Substitutions in a nanobody against ClpS

The target was the ATP-dependent Clp protease adaptor ClpS from Planctomycetota: MSSHSPVTPTVPKEPRFVIPKDRSRPSSKEALPPWVVMLHDDEVNEMGFVCEVLCAVTALNLPTAFTVMLKAHRHGESVVTRTHREYGELLAERLIDEGLCVSLRKL

The starting nanobody, numbered sequentially along its chain rather than by an antibody scheme, was: QVQLQESGGGLVQPGGSLRLSCAASGSTLSDYPLGWYRQAPGKQRELVAAILDSGRADYADSVKGRFTISRDNAKNTVYLQMNSLKPEDTAVYYCTAVDSETFNQYWGQGTQVTVSS

All structures were computed, and every verdict on binding came from a predicted interface rather than a measurement.

The first mutant combined A50N in CDR2 with Q105D in CDR3, and it ranked far worse than the starting design, which remained the template (the best design so far). The binder's A50 had rested against target L62, and its Q105 had hydrogen-bonded to target R74. The mutant could not be placed reliably on the target. Asparagine may have been too large and polar beside a leucine, or the shorter aspartate may have missed R74, but the two effects could not be separated.

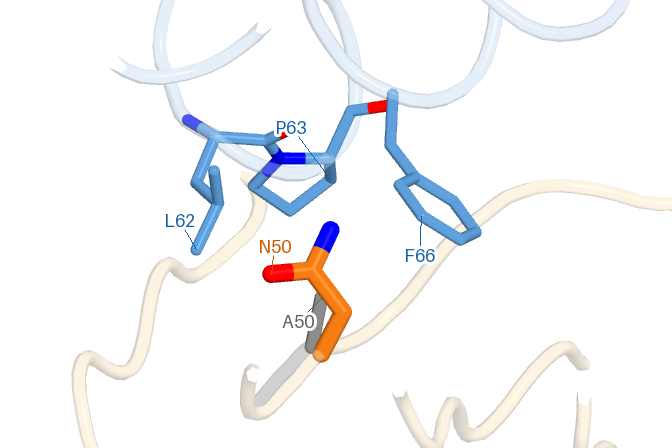
A50N overlaid on the template's pose near target L62, P63 and F66, with the old side chain gray, the new one orange and target residues blue. Here and below, any dashes link polar atoms that lie close in one sampled model; the description keeps to bonds found in a majority of the models.

S54T, in CDR2, was predicted to be harmless, ranking about level with the template, and was not kept. Serine and threonine both just grazed target E52, so the added methyl group apparently had little to gain or disturb.

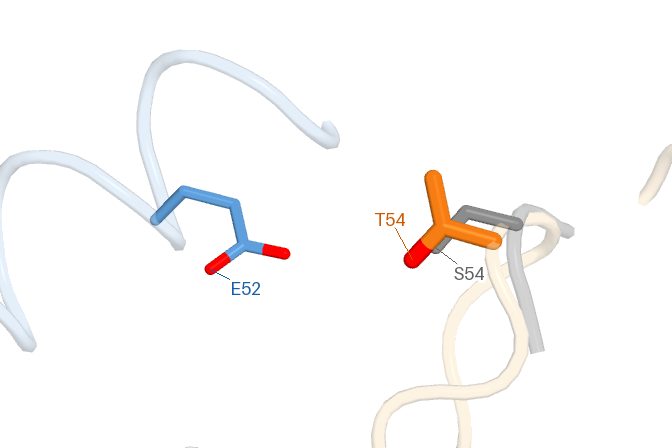
S54T beside target E52.

With Y59F, also in CDR2, predicted binding was essentially unchanged, and the template stood. The tyrosine had hydrogen-bonded to target N61 through its backbone. Phenylalanine only brushed N61 and P63, while the binder's A50 gained contact with P63. The tyrosine hydroxyl therefore seemed dispensable.

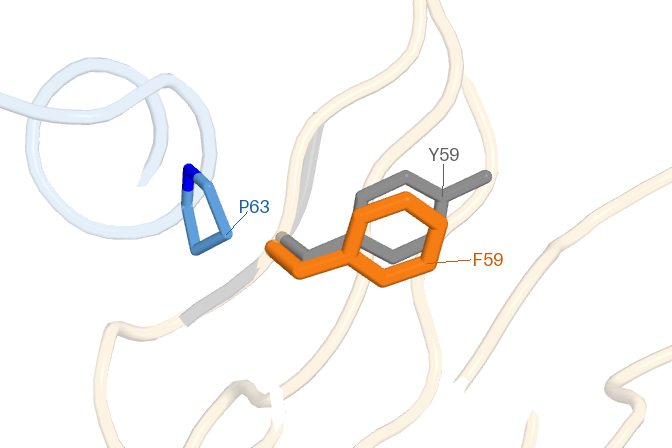
Y59F beside target P63.

L52Y made predicted binding far weaker. This CDR2 leucine had nestled against target E52 and L62, and with tyrosine the model found no convincing arrangement of the complex. A long, rigid aromatic side chain probably did not fit the space that leucine filled.

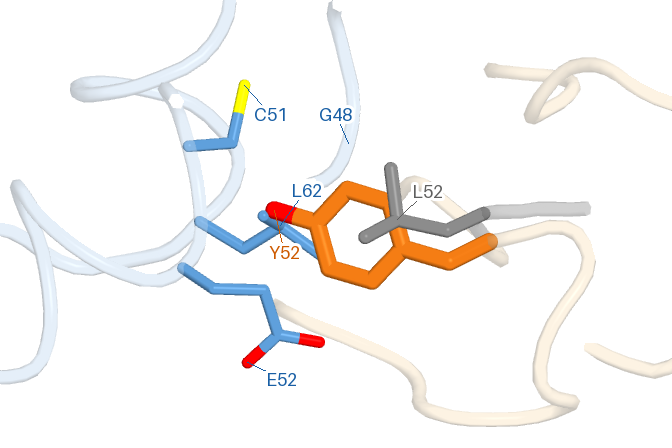
L52Y overlaid on the template's pose near target G48, C51, E52 and L62.

The mutant carrying D58I and F103H ranked worse. In CDR2, D58 had hydrogen-bonded to the backbone of target L62 and lain against L62 and P63. In CDR3, F103 had contacted target M47, M69 and H73. Isoleucine cannot make that side-chain hydrogen bond, and histidine is more polar than phenylalanine. Either could have mattered, and no dependable pose emerged to distinguish them.

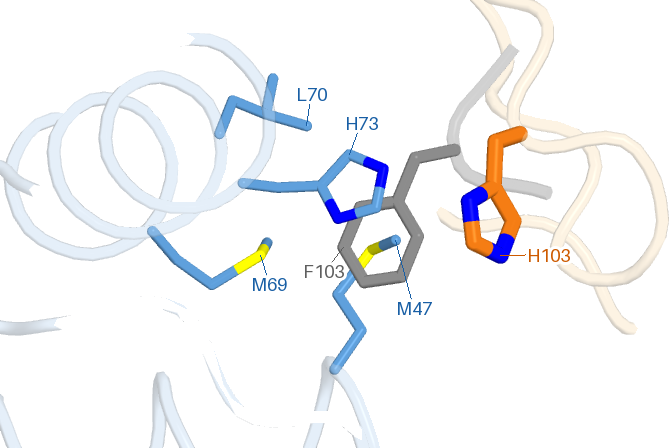
F103H overlaid on the template's pose near target M47, M69, L70 and H73.

L52R was computed to be strongly unfavorable. An arginine near target E52 might look like a chance for a salt bridge, but the complex lost any well-defined pose. The leucine also covered target L62, and a long, charged side chain was presumably a poor replacement for that compact hydrophobic contact.

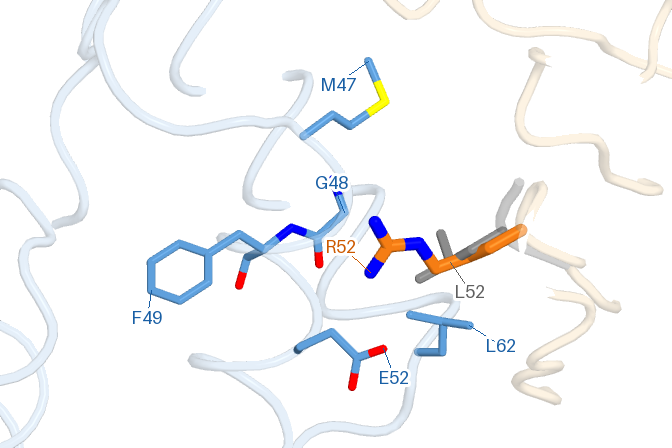
L52R overlaid on the template's pose near target M47, G48, F49, E52 and L62.

For D58R, predicted affinity was far lower, and the binder's placement was uncertain. The substitution reversed the charge and put a much longer side chain where aspartate had met target L62 and P63. Crowding, the positive charge or the loss of the hydrogen bond could each have contributed.

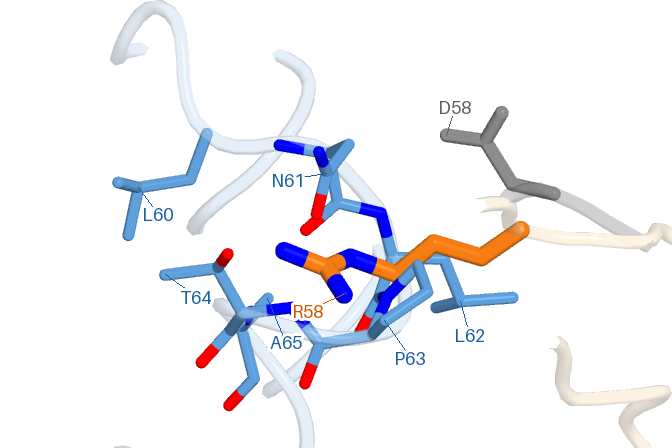
D58R overlaid on the template's pose near target L60 through A65.

D58K likewise ranked far worse, again without a trustworthy pose. Lysine is slimmer than arginine but also long and cationic, which suggested that such side chains were ill suited to the start of the target helix at L62 and P63.

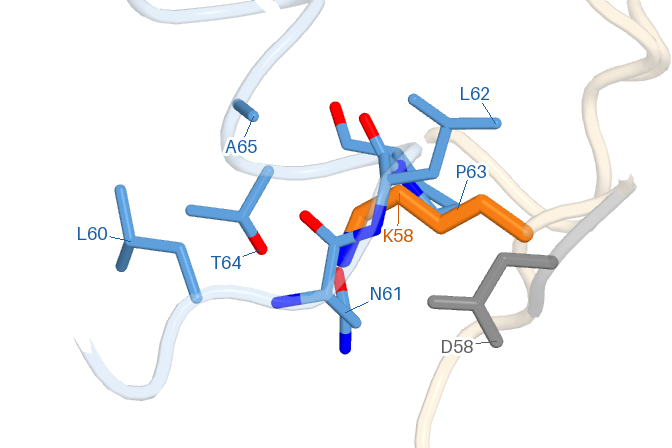
D58K overlaid on the template's pose near target L60 through A65.

F103G was predicted to be helpful, and this mutant became the template. Phenylalanine had leaned on target M47, M69 and H73, whereas glycine made only glancing contact with M47 and H73. The contacts did not explain the gain. Removing the ring may have relieved crowding, or glycine may have let CDR3 settle more comfortably.

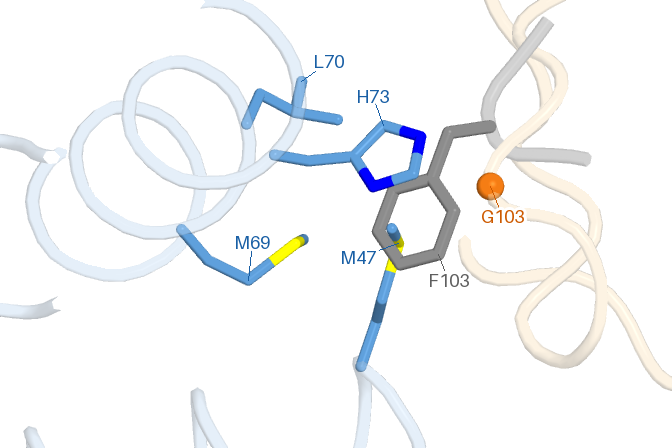
F103G near target M47, M69, L70 and H73.

Adding P33R in CDR1 together with Y59R made predicted binding far weaker. In the template, P33 sat against target F66, and Y59 now only skimmed N61 and P63. The mutant had no reliable pose. Placing a charge against the hydrophobic F66 was a plausible cause, although this pair alone could not establish it.

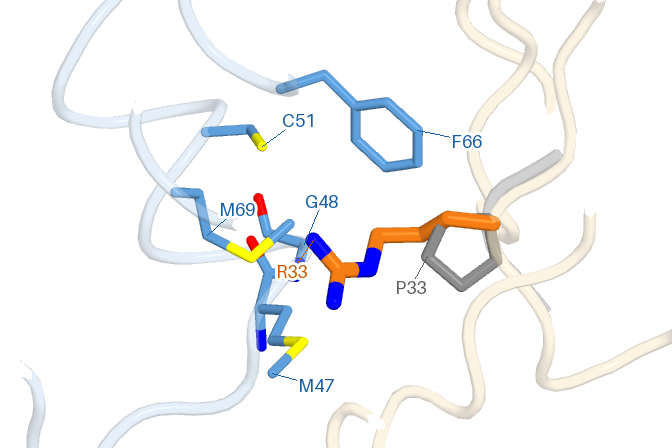
P33R overlaid on the template's pose near target M47, G48, C51, F66 and M69.

L52S paired with Y59R was also predicted to be very harmful, and the model could not settle on a complex. The template's L52 was bedded against target G48, C51, E52 and L62, a surface that a small, polar serine could hardly cover. Y59 lay at the margin by N61 and P63, making the loss of leucine the likelier culprit.

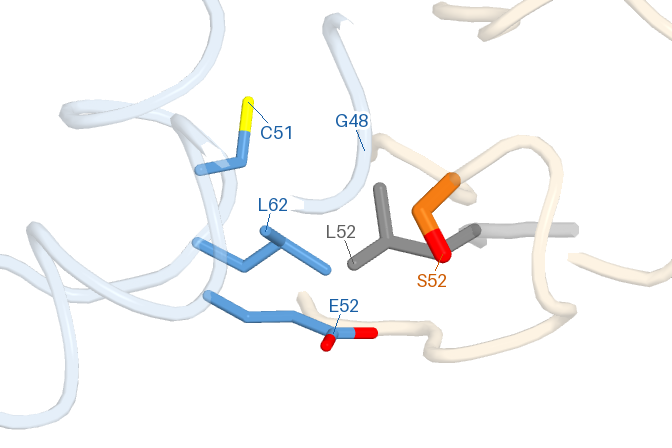
L52S near target G48, C51, E52 and L62.

The combination of D58M and G103S ranked far worse. Methionine removed the group that hydrogen-bonded to the backbone of target L62 and added length beside P63. Serine restricted the backbone where glycine had lightly touched M47 and H73. With no credible pose, neither substitution could be singled out.

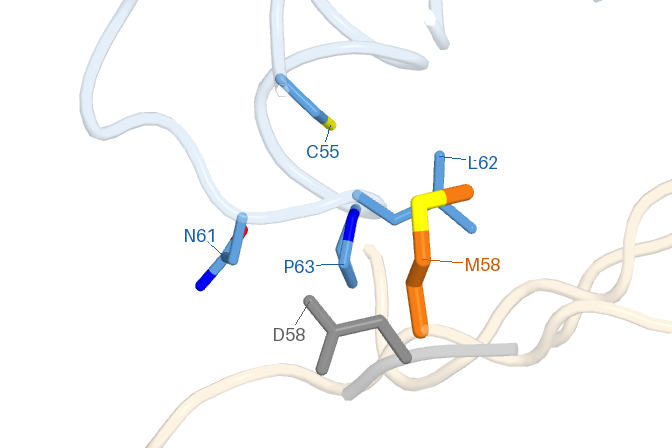
D58M overlaid on the template's pose near target C55, N61, L62 and P63.

When P33M was combined with Y59R, predicted affinity was far higher, and both substitutions entered the template. Proline had contacted target F66, while methionine reached M47 and M69 as well. R59 stayed as peripheral as tyrosine had been, and the binder's D58 lost its hydrogen bond to L62 and its contact with P63. This mutant differed from the earlier P33R and Y59R pair only at position 33, so methionine was much preferred to arginine there, probably because a flexible, uncharged chain suited the hydrophobic patch. Any separate contribution from Y59R remained unknown.

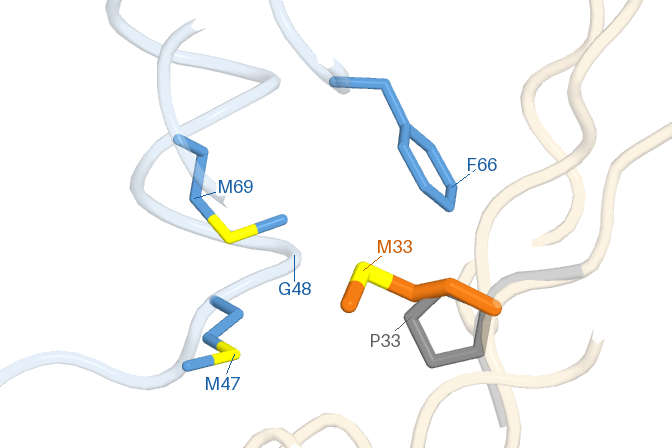
P33M near target M47, G48, F66 and M69.

D58N with the CDR3 substitution S100V was computed to be strongly unfavorable. Asparagine lay against target L62 as aspartate had, and valine, like serine, only grazed E46 and M47. Elsewhere, the binder's R56 lost contact with target C55. These modest differences did not account for so large a drop.

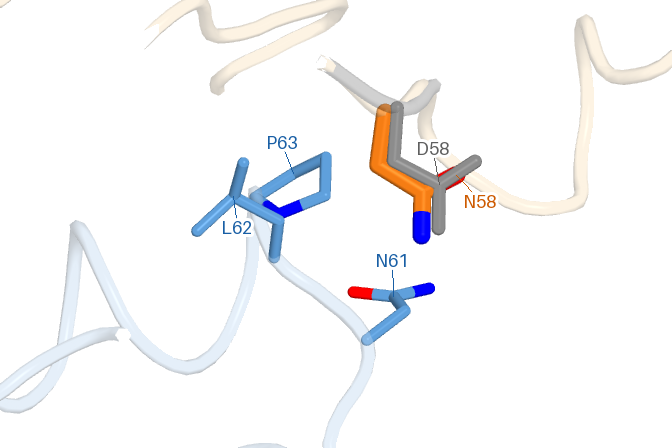
D58N near target N61, L62 and P63.

G103F, which restored the original phenylalanine, ranked far worse. Glycine had only skirted target M47 and H73. The ring now met T67, L70, K71, R74 and H75, and the binder shifted on the target, losing the hydrogen bonds from its S54 to target E52 and from its T102 backbone to target H73. The bulky side chain seemed to win contacts for itself at the expense of the overall fit, consistent with the earlier gain from removing it.

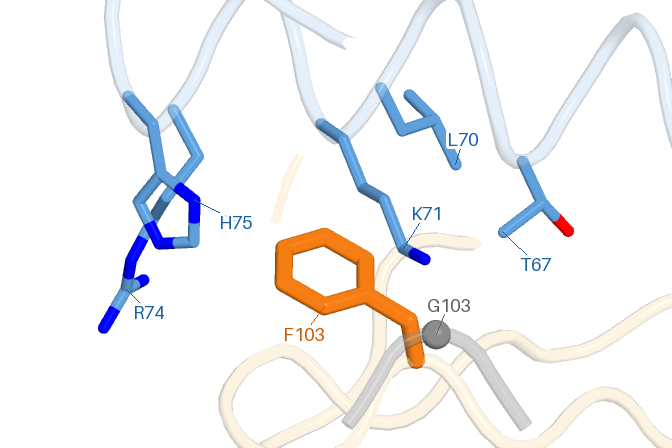
G103F near target T67, L70, K71, R74 and H75, with the template overlaid on the mutant's pose.

With D58G and R59D, predicted binding was stronger, and both were carried forward. D58 had rested against target L62, whereas glycine only brushed L62 and P63. D59 remained at the margin by N61 and P63, like the arginine before it. Elsewhere, the binder's L52 gained contact with target G48, and its Q105 with R74. A slight reseating may have helped, but neither substitution could be credited alone. Evidently aspartate at 58 was not essential in this template.

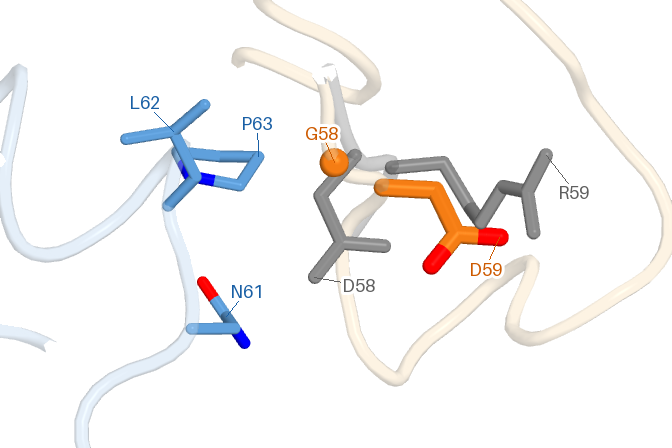
D58G and R59D near target N61, L62 and P63.

That mutant was the best design overall. It carried P33M, D58G, Y59D and F103G relative to the start, ranked far better, and had a confidently predicted interface: QVQLQESGGGLVQPGGSLRLSCAASGSTLSDYMLGWYRQAPGKQRELVAAILDSGRAGDADSVKGRFTISRDNAKNTVYLQMNSLKPEDTAVYYCTAVDSETGNQYWGQGTQVTVSS

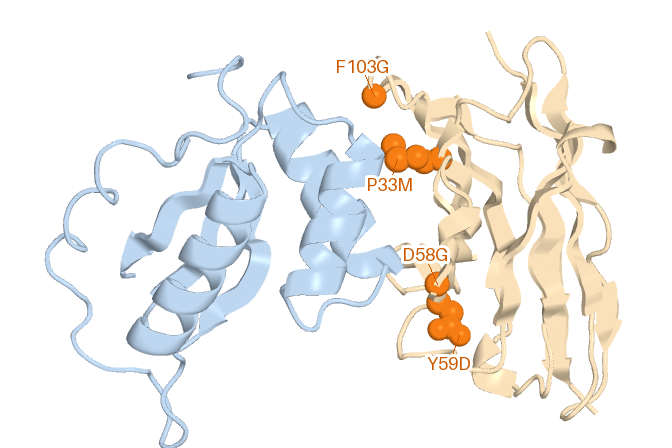
The final complex, with the target pale blue, the binder pale orange and the side chains that differ from the start as orange spheres.

For this target, the predictions favored hydrophobic side chains of moderate size against its helical face. Binder M33 covered target M47, F66 and M69, and binder L52 covered G48, C51, E52 and L62. Around them, L47, A50, A60 and V98 of the binder met target L62, P63, F66 and L70, while R56 lay against target C55. Polar partners completed the modelled interface: binder S54 hydrogen-bonded to target E52, D61 to N61, the T102 backbone to H73, and Q105 to R74. Several of these binder positions were never varied, so their preferences remained untested.

The predictions also favored leaving room, with glycine at binder position 103 and, alongside D59, at 58. Position 59 appeared tolerant, and 54 accepted threonine in the starting design. They argued against arginine at 33, against replacing L52 with an aromatic, charged or probably small polar residue, against long cationic side chains at 58, and against phenylalanine at 103, even where it touched more of the target.